Student: The target is a DUF1310 family protein from Carnobacteriaceae: MKKIIKYATALSTIVLAGTAYQYKKQLDKQHLCDTILSNAKTDSRLQGHVVGSFINMTKEYSDVFDMNVFVGGVTTTQYTYDFVADAQTGALLALHQQIRL

The starting nanobody, numbered sequentially along the chain, is: EVQLVESGGGTVQPGGSLRLSCEVSGTVRFILRAGWDRQAPGKQRELVATIWGLNLTKYADSVKGRFAISRDKDKNTVYLEMNNLKPEDTAVYYCDVAFIPSGSRGTGDSWGQGTQVTVSS

Structure prediction before any mutation:
Amino acid sequence: MKKIIKYATALSTIVLAGTAYQYKKQLDKQHLCDTILSNAKTDSRLQGHVVGSFINMTKEYSDVFDMNVFVGGVTTTQYTYDFVADAQTGALLALHQQIRL
Amino acid sequence: EVQLVESGGGTVQPGGSLRLSCEVSGTVRFILRAGWDRQAPGKQRELVATIWGLNLTKYADSVKGRFAISRDKDKNTVYLEMNNLKPEDTAVYYCDVAFIPSGSRGTGDSWGQGTQVTVSS
């Protein structure tokens, strides 16, 4: 009984520590992505009023920038834009105004 | 200079399947967004599917659950899996991409020439 309780307690502590680490890592990523979206929505190159935005929270390695990046978009009353951001710093690396069909 | 070559079109019976491919070549180092549009005779061009990065997708309501867009980053290729095809899916399908050329010289768009999909009995 004591031996079983001791192992179960130790396993619970290890799982809690790993869960807390993953939770903090997810919060840091979410904060960075929120900052990227704020920067994208306030970029001086945008035309019109912002009506929506999104970001793909799955990083992608880019040979062009030699780093991991996030991609996303901003929609305004006039245009739709695609963007690329540095996955470590949150700096906008590119902003693309979509050409209408 | 960027070229898009679509392939995989053809004629199938209703309920059939096709896989369209779009090979992107030239000075493309990164694709921000890829997609497929279609245009049937006498109709306006319609957005079918879009992918941002490798895994963020959006579909027209008329194709949800039947079509799947994907990318192969290593081949710079965009795919459209089309299942349970219907006569109303008959159209010319066009690949489109938003891309970053070599370095940070800005961005570009490119469209392919289209590939015909015909669904008939």

Tutor: Every structure and outcome here is a computed prediction, with no laboratory measurement behind it.

Student: The binder's L56, in CDR2, rests against target F54 and N56. Hypothetically, would L56R make binding worse or better?

Tutor: Far worse, by prediction, and the model finds no convincing pose. A long, charged arginine probably cannot replace leucine's nonpolar contact with F54.

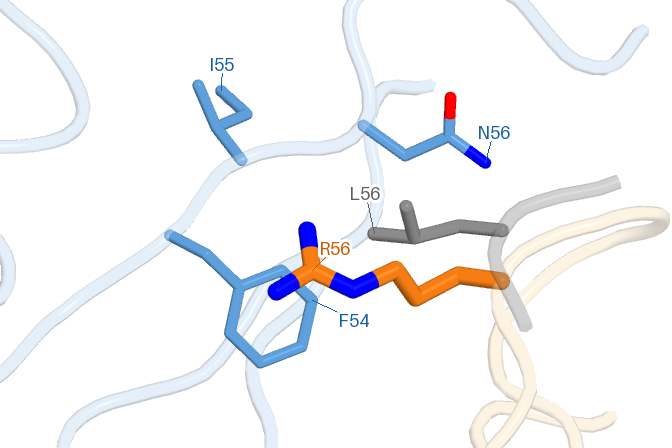
L56R beside target F54, I55 and N56, with the old side chain gray, the new one orange and target residues blue. Dashes in these pictures mark polar contacts in a single prediction; only those that persist from model to model count as bonds in the text.

Student: Binder N55, next door, hydrogen-bonds to target N56 and T58. Quick check on N55D: gain, loss or wash?

Tutor: A predicted gain, so it enters the parent sequence. Aspartate keeps both bonds and also packs against T58, while binder D109 gains a bond to the backbone of target I99. A similarly shaped but stronger hydrogen-bond acceptor may suit these polar partners.

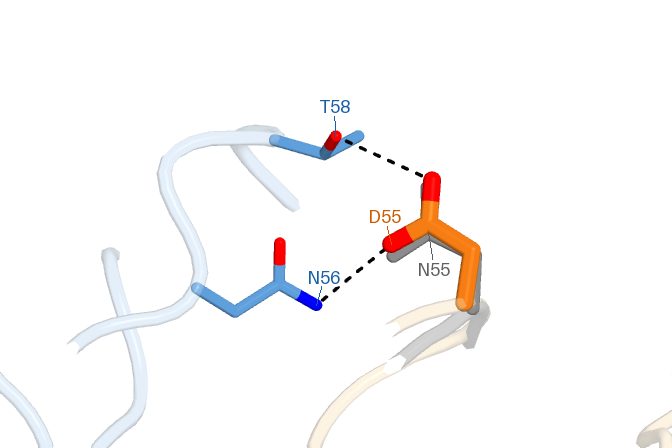
N55D with target N56 and T58.

Student: Binder S102, in CDR3, has no steady contact. Rank S102D against the parent sequence: which binds more strongly?

Tutor: The variant is predicted stronger and is carried forward. D102 only grazes target V64, though binder R29 gains a salt bridge to target D63. The benefit may be indirect, through how the loops sit.

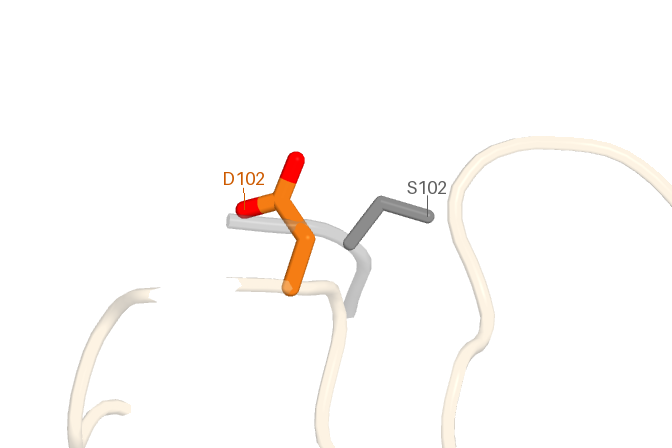
S102D, with no target residue near enough to draw.

Student: In CDR2, binder W52 packs on target F54, hydrogen-bonds to D82 and makes a backbone bond to N56. Would W52P hurt or help?

Tutor: It is predicted to hurt badly, leaving no reliable pose. Proline removes the large aromatic ring and the backbone NH, and may distort the backbone where it meets the target's strand.

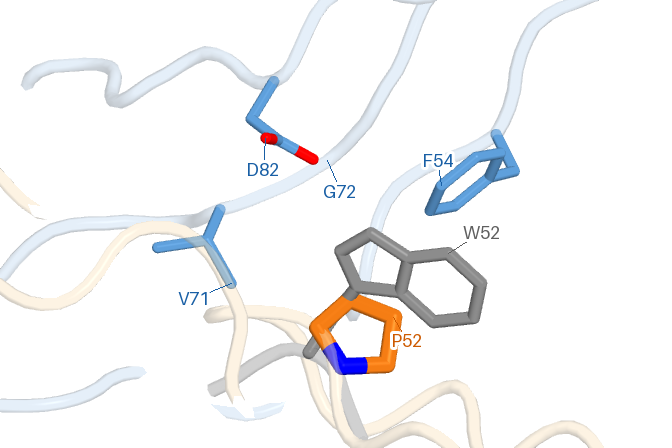
W52P laid onto the earlier design's pose, with target F54, V71, G72 and D82.

Student: Binder D109, in CDR3, packs on target H96 and I99, hydrogen-bonding to H96 and the I99 backbone. Is D109Q a gain, loss or wash?

Tutor: A computed gain, and it joins the parent sequence. Glutamine keeps both bonds and the packing on I99, though not on H96. The contacts don't explain the gain, but a longer, neutral amide may form those bonds more comfortably.

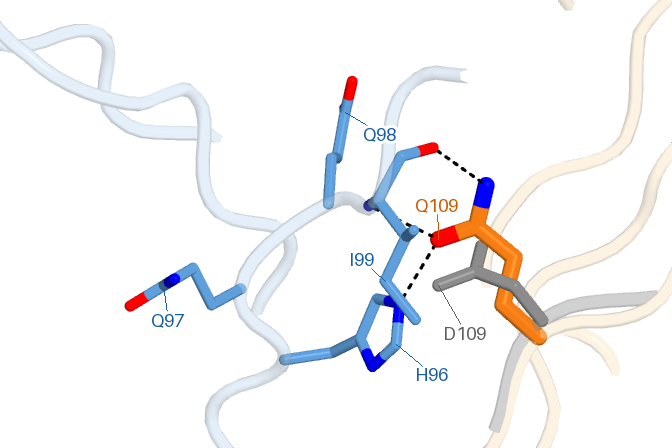
D109Q with target H96, Q97, Q98 and I99.

Student: Binder W52 still touches target F54, N56 and D82. With Q109 in place, how does W52P rank against the parent sequence?

Tutor: The parent sequence is predicted to bind far more strongly. Again no credible pose emerges, so the improvement in CDR3 apparently cannot compensate.

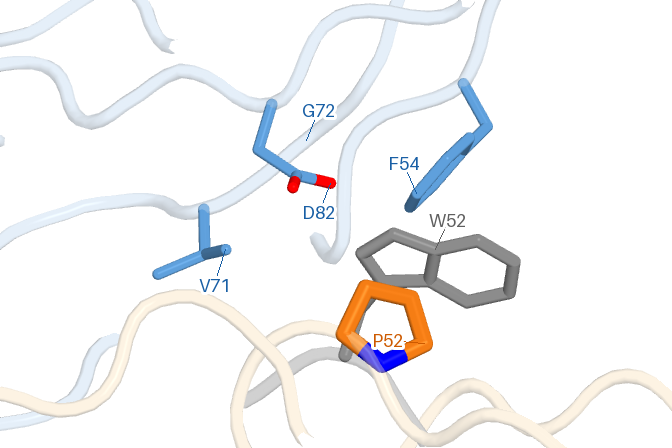
W52P with target F54, V71, G72 and D82.

Student: Would W52A, at that same contact with target F54, N56 and D82, be worse or better?

Tutor: Worse in the model, though less so than proline. Alanine keeps the backbone bond to N56 and some packing on F54, but loses the bond to D82. That suggests both an ordinary backbone and tryptophan's side chain contribute.

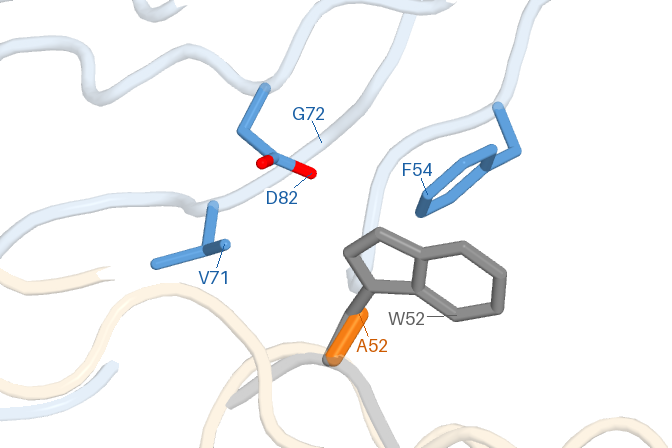
W52A with target F54, V71, G72 and D82.

Student: Binder K58, in CDR2, makes no lasting contact. K58F: gain, loss or wash?

Tutor: A predicted wash, so K58 stays. Binder W52 picks up target V71, but the phenylalanine itself finds no steady partner, probably lying too far away.

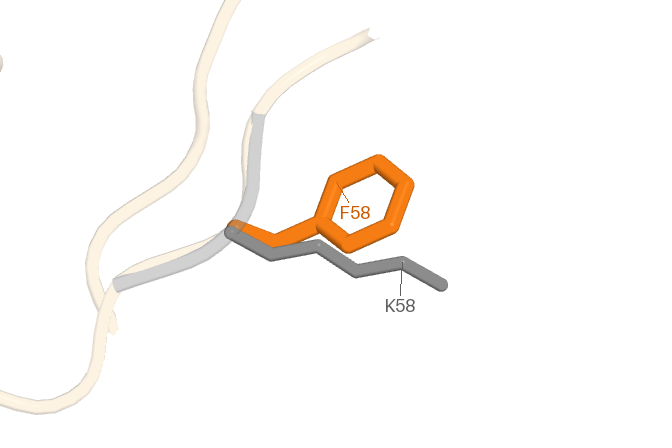
K58F, with no target residue within drawing range.

Student: In CDR1, binder L32 lies against target D82, F83 and V84. Which binds more strongly, L32I or the parent sequence?

Tutor: The variant appears stronger in the prediction and becomes the parent sequence. Isoleucine keeps V84 and trades D82 and F83 for V71. Branching closer to the backbone plausibly fits this pair of valines better.

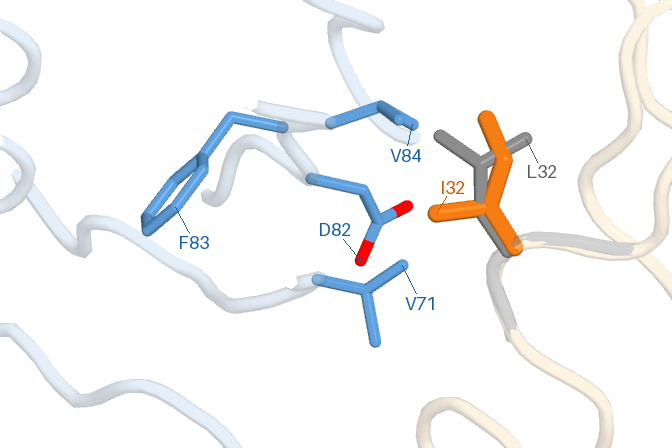
L32I with target V71, D82, F83 and V84.

Student: Binder R33, beside it, packs on target D82 and Q98 and forms a salt bridge with D82. Would R33N weaken or strengthen binding?

Tutor: Binding is expected to weaken. Asparagine hydrogen-bonds to D82 but loses the salt bridge and Q98, while binder I32 shifts from target V71 to D82. Arginine's charge and reach both seem useful.

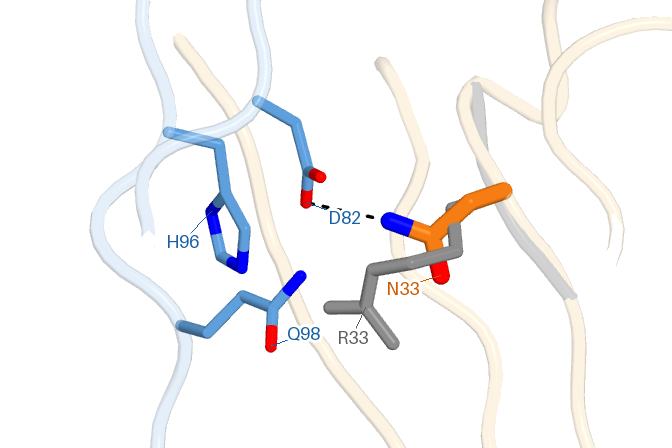
R33N with target D82, H96 and Q98.

Student: Binder F30, in CDR1, nestles among target E60, S62, V69, V71 and V84. Is F30P a gain, loss or wash?

Tutor: A large predicted loss, with no dependable pose. Proline probably cannot fill the space the ring occupies over the three valines, and may also bend the loop.

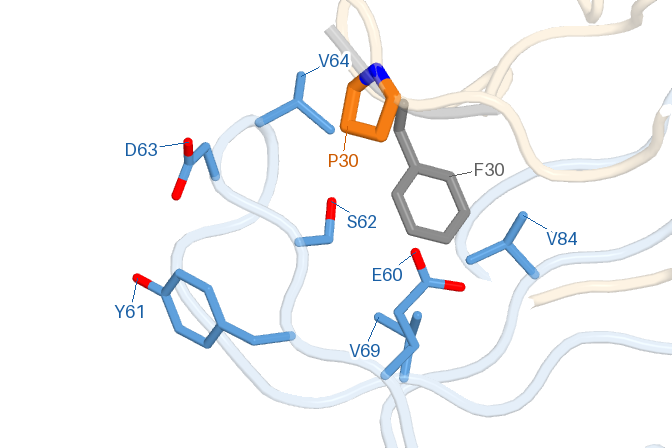
F30P laid onto the earlier design's pose, with target residues including E60, S62, V69 and V84.

Student: Binder R29, in CDR1, now just leans on target V64. Rank R29Y against the parent sequence.

Tutor: They look equivalent in the model, so R29 stays. Tyrosine only brushes V64, and binder I100 moves from V64 to target V84 and A94. Those changes may offset each other.

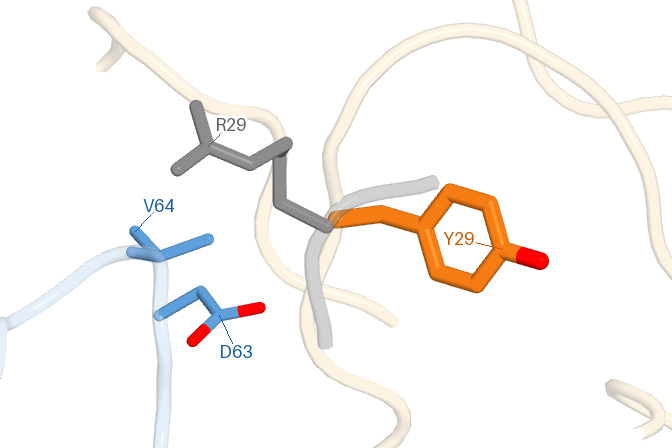
R29Y with target D63 and V64.

Student: Binder S104, in CDR3, has no regular partner on the target. Would S104H be worse or better?

Tutor: Neither, by prediction, and it is not kept. Histidine makes no steady contact either, so this position probably lies outside the interface.

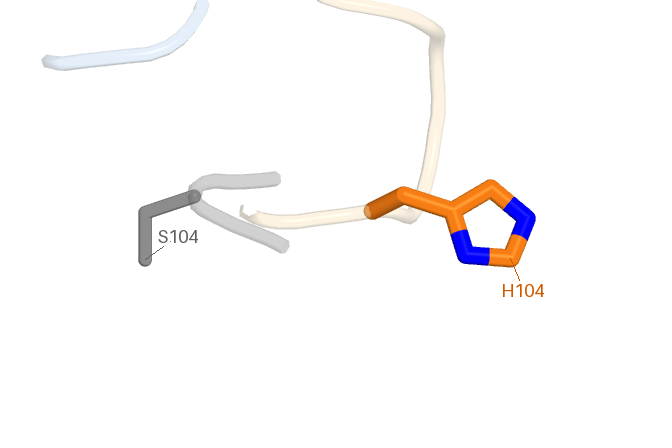
S104H, with the old binder laid onto the new pose and no target residue close enough to draw.

Student: Binder G108, in CDR3, makes only glancing contact with target H96. G108P: gain, loss or wash?

Tutor: A heavy computed loss. Proline has no steady contact, binder A98 loses its packing on H96, Q109 loses its bond to H96, and F30 loses target V84. Glycine likely permits a backbone shape that positions its neighbors and that rigid proline cannot adopt.

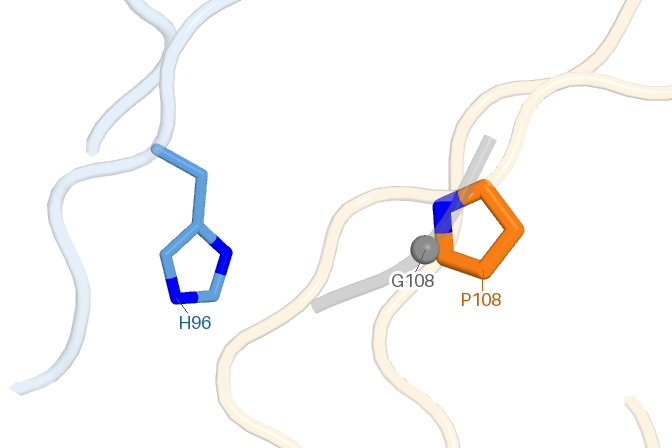
G108P with target H96.

Student: Back at binder F30, among target E60, S62 and the three valines, how does F30R rank against the parent sequence?

Tutor: The parent sequence is far stronger in the prediction, and the variant has no trustworthy pose. Despite the acidic E60 nearby, burying a charge against valines is probably costly. Together with F30P, this points to a need for nonpolar bulk.

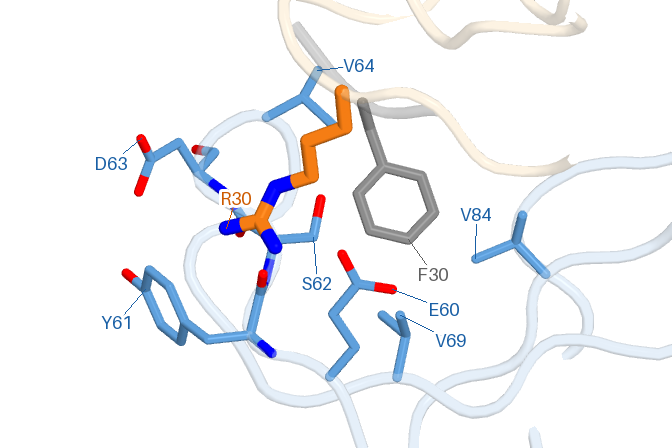
F30R laid onto the earlier design's pose, with target residues including E60, S62, V69 and V84.

Student: Binder G103, in CDR3, skims target V64. Would G103A hurt or help?

Tutor: Neither, in the model, so glycine stays. Alanine also skims V64, and binder R105 gains packing on target F65. There seems to be room for a methyl group but little reward.

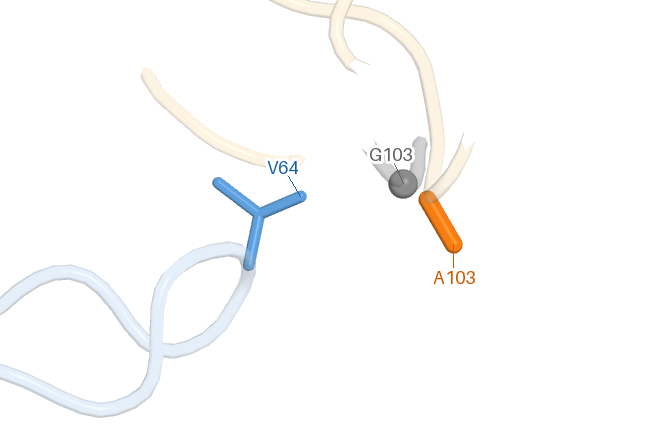
G103A with target V64.

Student: And R29M, where the binder's arginine rests on target V64: gain, loss or wash?

Tutor: A predicted wash, and it is dropped. Methionine hardly reaches V64, while binder R71 gains a salt bridge to target E60. As with tyrosine, the result suggests this position is tolerant.

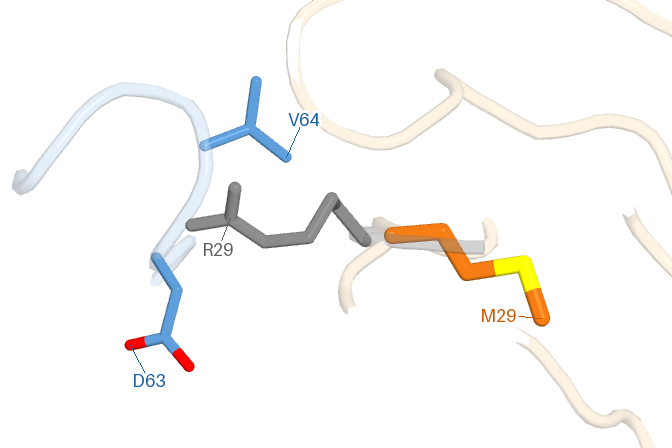
R29M with target D63 and V64.

Student: Which design is best overall?

Tutor: The one carrying L32I, N55D, S102D and D109Q. It has a confidently modelled interface and is predicted to bind far better than the start: EVQLVESGGGTVQPGGSLRLSCEVSGTVRFIIRAGWDRQAPGKQRELVATIWGLDLTKYADSVKGRFAISRDKDKNTVYLEMNNLKPEDTAVYYCDVAFIPDGSRGTGQSWGQGTQVTVSS

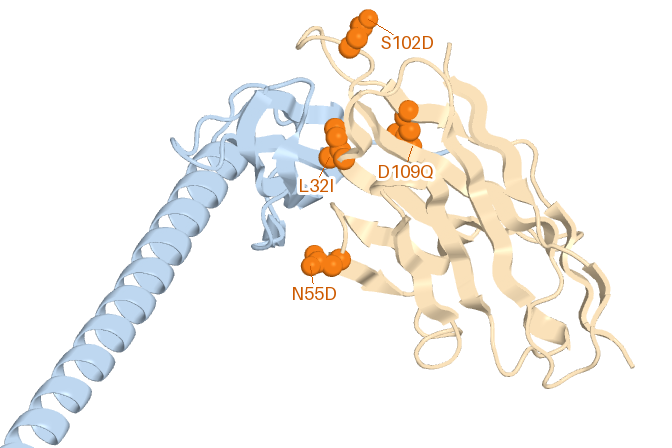
The final complex, with the target pale blue, the binder pale orange and side chains that differ from the start as orange spheres.

Student: So what does this target want from a binder?

Tutor: The predictions favor nonpolar side chains against its strands: an aromatic ring at binder position 30 over V69, V71 and V84, isoleucine at 32 against V71 and V84, and tryptophan at 52 and leucine at 56 on F54.

Around these, they favor matched polar partners: the binder's R33 and W52 for target D82, D55 for N56 and T58, and Q109 for H96 and the I99 backbone, with glycine at 108. Aspartate at 102 is also favored, for less clear reasons.

They disfavor arginine at binder positions 30 and 56, proline at 30, 52 and 108, and the shorter replacements tried at 33 and 52. Positions 29, 58, 103 and 104 accept the mutations tried, but offer no predicted gain.